Biochemist: Which surface does the binder cover? The target is a glutaredoxin from Bacillota, and the binder is an 84-residue minibinder.

Target sequence: MEKLILFTSNKCPECPPIIEKLENEGIEFRNVDISNSISELKEFLKFRDTESYFDKIKEGGYVGVPTLMDEKGNFYNPVNMDDFQQFK

Starting binder: SEKEMLRLMKRTANIIRILAFFLGYPPSKEKYDALVDALVAAFKKSGGESDLLGEGAKAAMKRIYGMSEEEADEVWAEFVEIMQ

Structural biologist: It covers a helical face of the target bearing I38, L41, L45, R48 and D49, the loops around K11 and I34, and the stretch from K58 to V63. The binder's first helix makes most of the contacts. All structures and binding effects here are computed predictions, not laboratory measurements.

Biochemist: Each round mutates the parent, the best binder so far. What happens with N to R at position 14 plus S to D at position 50?

Structural biologist: The pair ranks far lower, and no reliable pose emerges. In the parent, binder N14 hydrogen-bonds to target R48 and rests against K58, while binder S50 makes no consistent contact. This round cannot separate the two mutations.

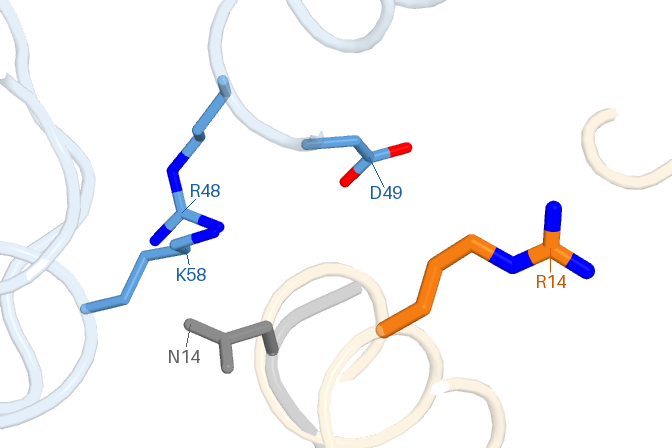
N to R at position 14 near target R48, D49 and K58, overlaid on the parent's pose, with the old side chain gray, the new one orange and target residues blue. Dashes in these pictures mark polar contacts in a single prediction; the text counts only contacts that most of the models share.

Biochemist: And N to R at position 14 alone?

Structural biologist: Predicted affinity is lower. The arginine still touches target K58, but replaces the hydrogen bond with a positive charge beside R48 and K58, so repulsion is a likely cause. The larger loss with the pair suggests that binder D50 adds harm.

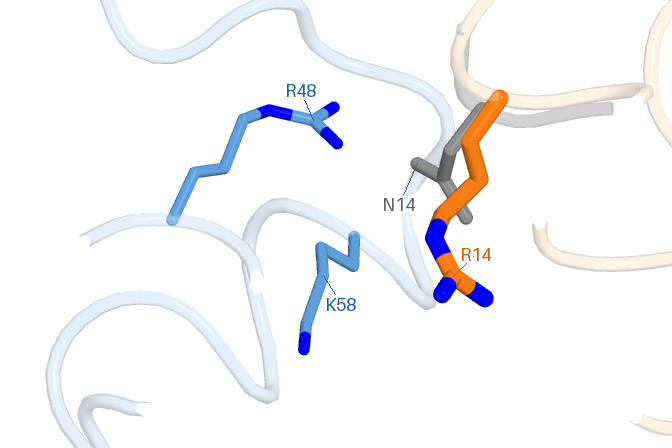
N to R at position 14, with target R48 and K58.

Biochemist: What about R to L at position 17, also in the first helix?

Structural biologist: The modelled interaction gets much stronger, and this becomes the parent. The arginine lay against target G61 and hydrogen-bonded to its backbone. Leucine gives up that bond but packs on both G61 and V63, which suggests that this spot prefers nonpolar contact. Binder P27 also reaches V63, and binder K10 gains a salt bridge to target E59.

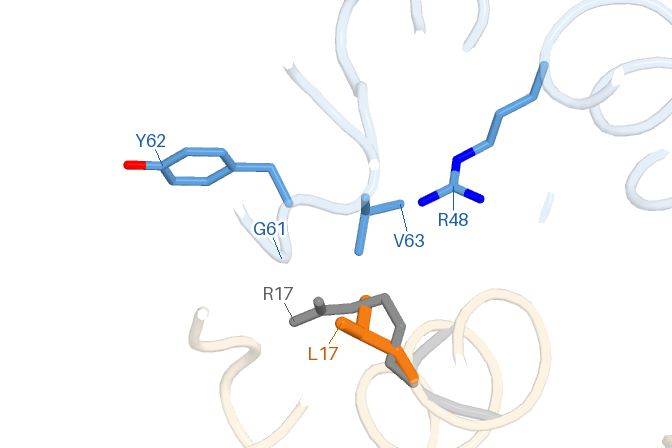
R to L at position 17, with target R48, G61, Y62 and V63.

Biochemist: Then L to Q at position 17?

Structural biologist: That ranks far lower. Glutamine restores the bond to the target's G61 backbone but loses V63. Binder K10's salt bridge and N14's hydrogen bond go too. As with arginine, the backbone bond seems a poor substitute for covering the valine.

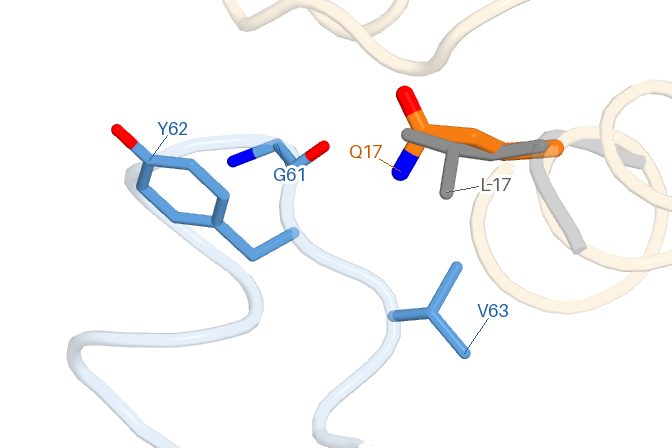
L to Q at position 17, with target G61, Y62 and V63.

Biochemist: How about N to F at position 14 with L to F at position 17?

Structural biologist: Together they are predicted to be very harmful. Binder F14 lies against target R48 without asparagine's hydrogen bond or K58 contact, and binder F17 keeps V63 but trades G61 for Y62. Binder I18 loses target R48, and binder F21 loses C12. The rings may crowd the interface, though neither can be blamed individually.

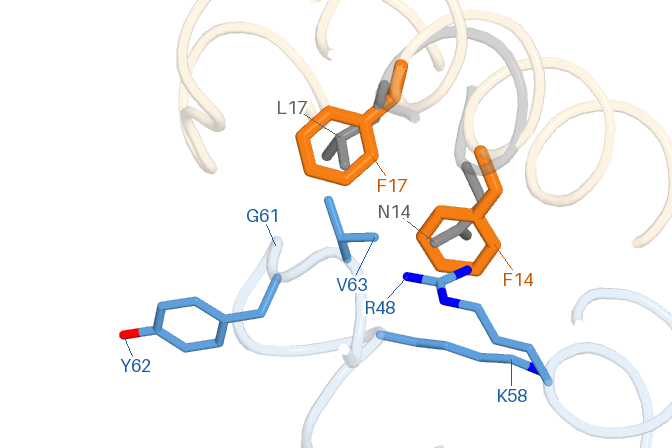
N to F at position 14 and L to F at position 17, with target R48, K58, G61, Y62 and V63.

Biochemist: Further along that helix, F to I at position 22?

Structural biologist: Predicted affinity is about the same, so the parent stays. The phenylalanine touches target I34, S35 and L41, and isoleucine keeps only S35. Binder F21 picks up target S9 and V65, which may compensate.

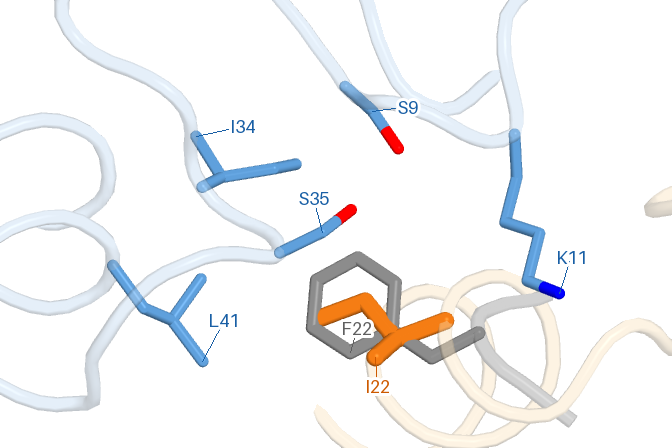
F to I at position 22, with target S9, K11, I34, S35 and L41.

Biochemist: And I to V at position 18 with F to W at position 22?

Structural biologist: The modelled interaction gets weaker. Binder I18 packs on target R48 and V63, whereas valine leaves V63 and adds L41 and L45. The tryptophan bonds to the target's I34 backbone and touches S35, I38 and L41. Losing cover on V63 could matter, but neither mutation is tested alone.

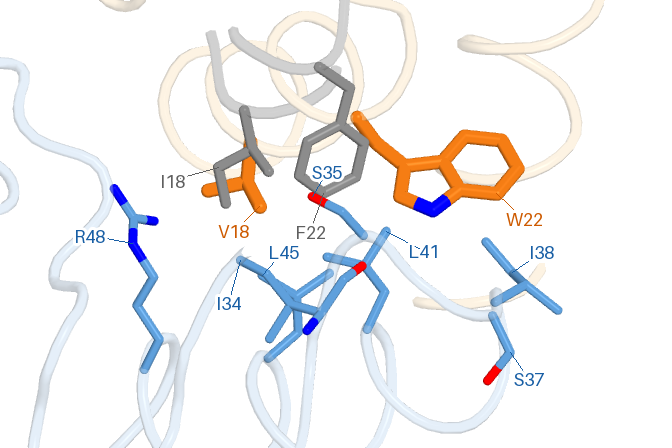
I to V at position 18 and F to W at position 22, with target I34, S35, I38, L41, L45 and R48.

Biochemist: What does F to Y at position 22 do?

Structural biologist: It ranks lower. Tyrosine keeps target I34 and S35 and adds a bond to the I34 backbone, but lets go of L41. Isoleucine loses L41 without penalty, so the contacts don't readily explain this.

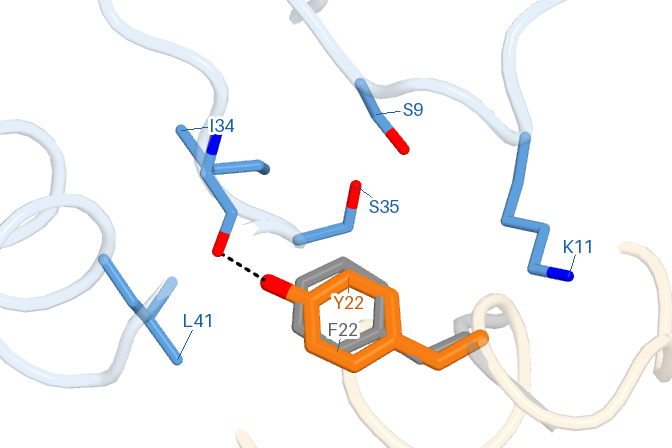
F to Y at position 22, with target S9, K11, I34, S35 and L41.

Biochemist: Take K to Q at position 29, in the second helix, with I to F at position 82, in the fourth.

Structural biologist: Predicted affinity falls sharply. Like lysine, the glutamine bonds to the target's E59 backbone and packs on G60. It adds a backbone bond to G60, but has no charge to complement E59. Binder F82 extends isoleucine's contact with target L41 to K42 and L45, while binder P27 loses V63. The loss belongs to the pair.

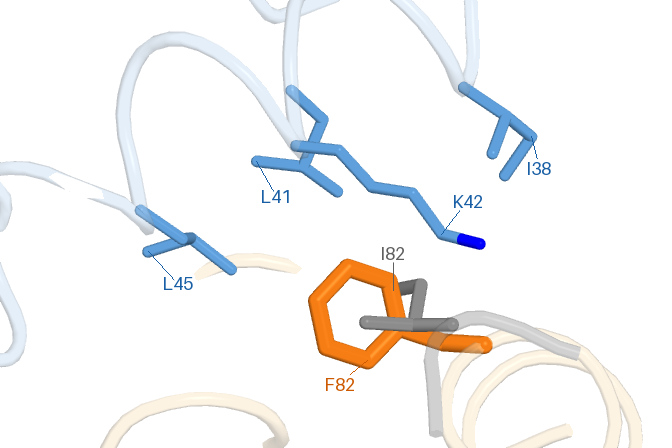
I to F at position 82, with target I38, L41, K42 and L45.

Biochemist: Back in the first helix, I to N at position 15?

Structural biologist: It is predicted to be harmful. Isoleucine packs on target L45, whereas asparagine only grazes L45 and D49. A small polar group probably covers that leucine poorly, even with binder I82 now touching it.

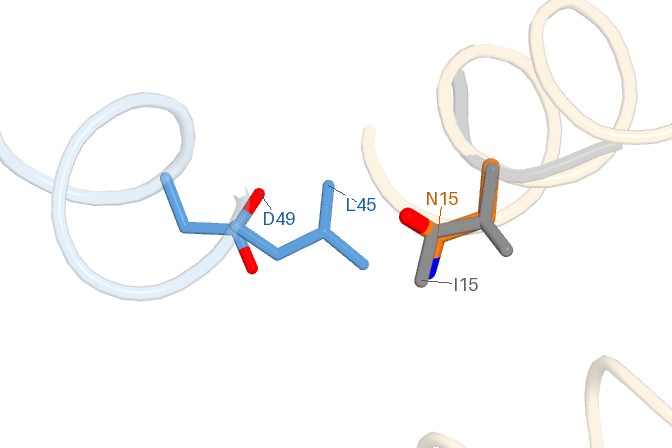
I to N at position 15, with target L45 and D49.

Biochemist: What about I to F at position 82 by itself?

Structural biologist: This ranks lower. The ring again reaches target K42 and L45 as well as L41, and binder K10 loses its salt bridge. Why the wider contact fails to help is unclear. The drop is smaller than with binder Q29 present, suggesting that the glutamine has its own cost.

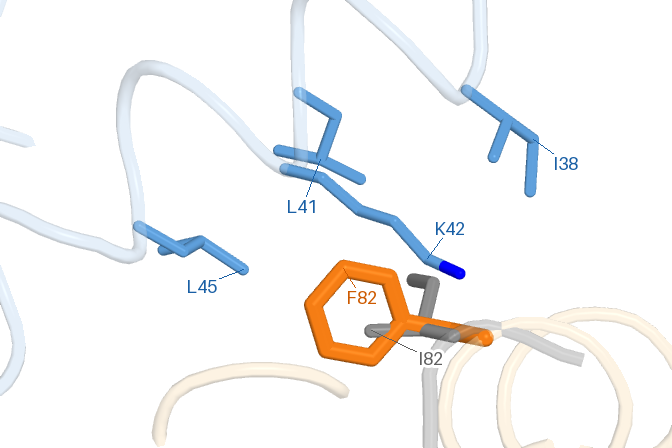
I to F at position 82, with target I38, L41, K42 and L45.

Biochemist: And F to S at position 22 with I to Y at position 82?

Structural biologist: The modelled interaction weakens. Serine gives up the ring's packing and just brushes target K11 and L41. Tyrosine leaves L41 for L45 and D49, hydrogen-bonding to the latter. Both positions thus retreat from L41, but their separate effects are unknown.

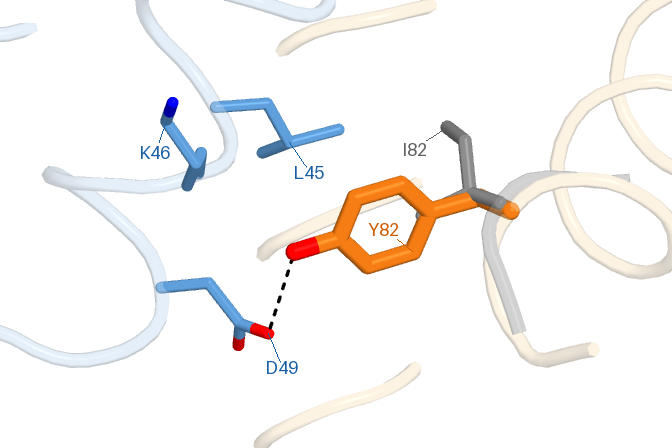
I to Y at position 82, with target L45, K46 and D49 and the parent overlaid on the new pose.

Biochemist: How does K to G at position 29 fare?

Structural biologist: Predicted affinity is lower. Glycine makes a backbone bond to target G60, but loses lysine's packing there and its bond to the E59 backbone. Binder K10's salt bridge also disappears. Both replacements at 29 remove a positive charge near E59, which may matter, and glycine can also loosen a helix.

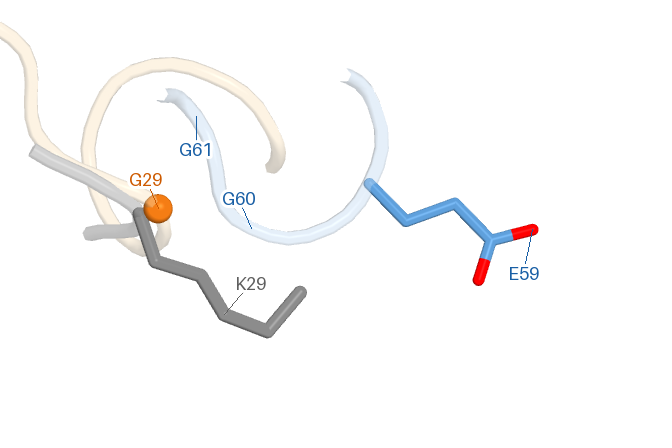
K to G at position 29, with target E59, G60 and G61.

Biochemist: What about F to I at position 21?

Structural biologist: It ranks far lower. The ring spans target K11, C12 and V63, and isoleucine misses C12. Binder L17 and P27 also lose V63, and binder F22 loses L41, so the ring appears to help seat its neighbours.

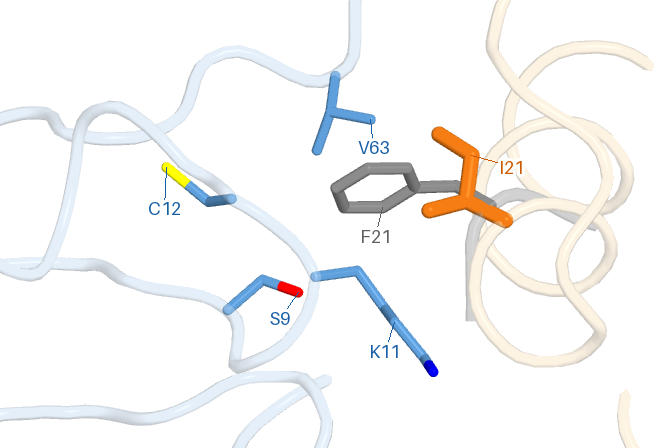
F to I at position 21, with target S9, K11, C12 and V63.

Biochemist: Consider S to Y at position 28, in a loop, with I to F at position 82.

Structural biologist: The combination is predicted to be very harmful, and yields no trustworthy pose. In the parent, binder S28 skims target G60 and G61, and binder I82 rests on L41. Since F82 alone costs less, the tyrosine probably contributes, perhaps by lacking room.

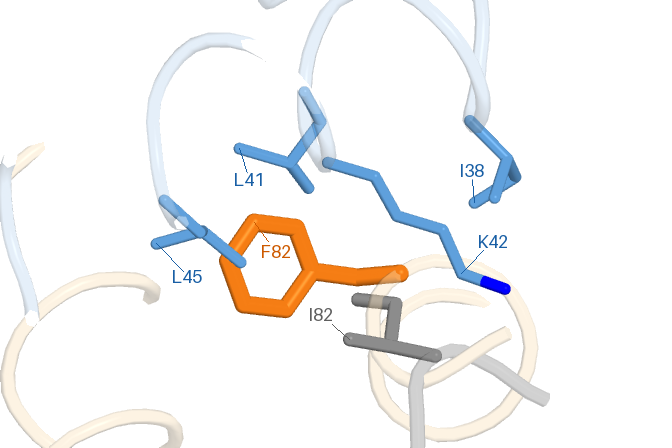
I to F at position 82, overlaid on the parent's pose, with target I38, L41, K42 and L45.

Biochemist: And F to E at position 22?

Structural biologist: It is predicted to be harmless, with no real gain, so the parent stands. Glutamate keeps target I34 and S35, drops L41 and hydrogen-bonds to S9 and S35. Those serines plausibly let this site accept a polar group.

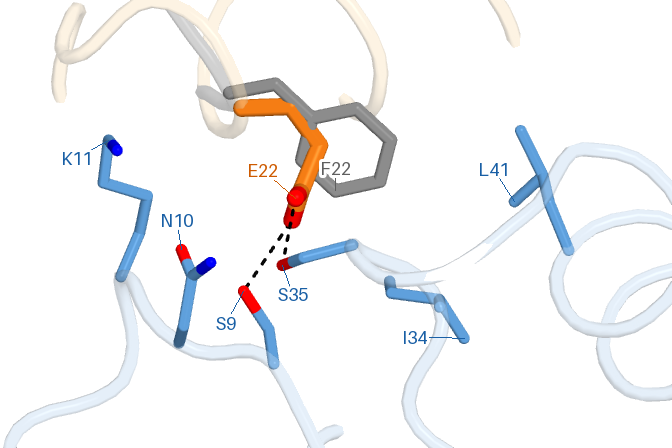
F to E at position 22, with target S9, N10, K11, I34, S35 and L41.

Biochemist: What about Y to F at position 25 with Y to K at position 32?

Structural biologist: The pair ranks higher and is carried forward. Binder position 25, in a loop, has no persistent target contact either way. In the second helix, binder Y32 packs on target G61, while lysine instead bonds to the backbone of K58 and E59. Exposed carbonyls near a helix end suit a positive group, so this may explain the gain, though neither mutation is isolated. Binder K10's salt bridge and N14's hydrogen bond are lost, so neither seems essential.

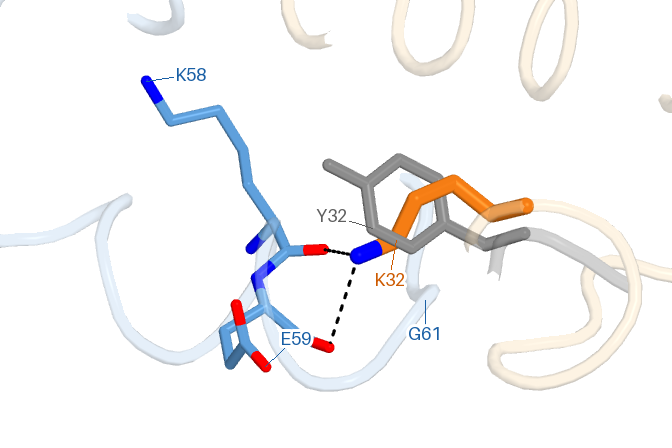
Y to K at position 32, with target K58, E59 and G61.

Biochemist: Which design is best overall?

Structural biologist: That one, which combines R to L at position 17, Y to F at position 25 and Y to K at position 32. It ranks far higher than the start, with a confidently predicted interface.

Final binder: SEKEMLRLMKRTANIILILAFFLGFPPSKEKKDALVDALVAAFKKSGGESDLLGEGAKAAMKRIYGMSEEEADEVWAEFVEIMQ

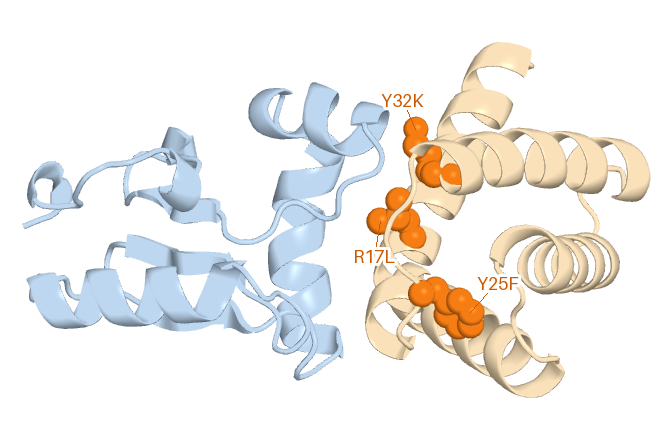
The final complex, with the target pale blue, the binder pale orange and the side chains that differ from the start as orange spheres.

Biochemist: So what does this target want from a binder?

Structural biologist: The predictions favor nonpolar cover on target V63, supplied by binder L17, I18, F21 and P27, with the clearest support for leucine at 17 and the ring at 21. They also favor isoleucine at binder positions 15 and 82, against target L45 and L41.

Around that core, they favor lysine at binder position 29, which ends up salt-bridged to target E59, and probably at 32. Binder R11 pairs with target D49, though it is never varied. Binder position 22 accepts phenylalanine, isoleucine or glutamate, but does worse with tyrosine.

They disfavor positive charge at binder position 14, polar side chains at 15 and 17, glycine at 29, an aromatic ring at 82 and probably bulk at 28. An added hydrogen bond or a wider contact does not by itself raise predicted affinity.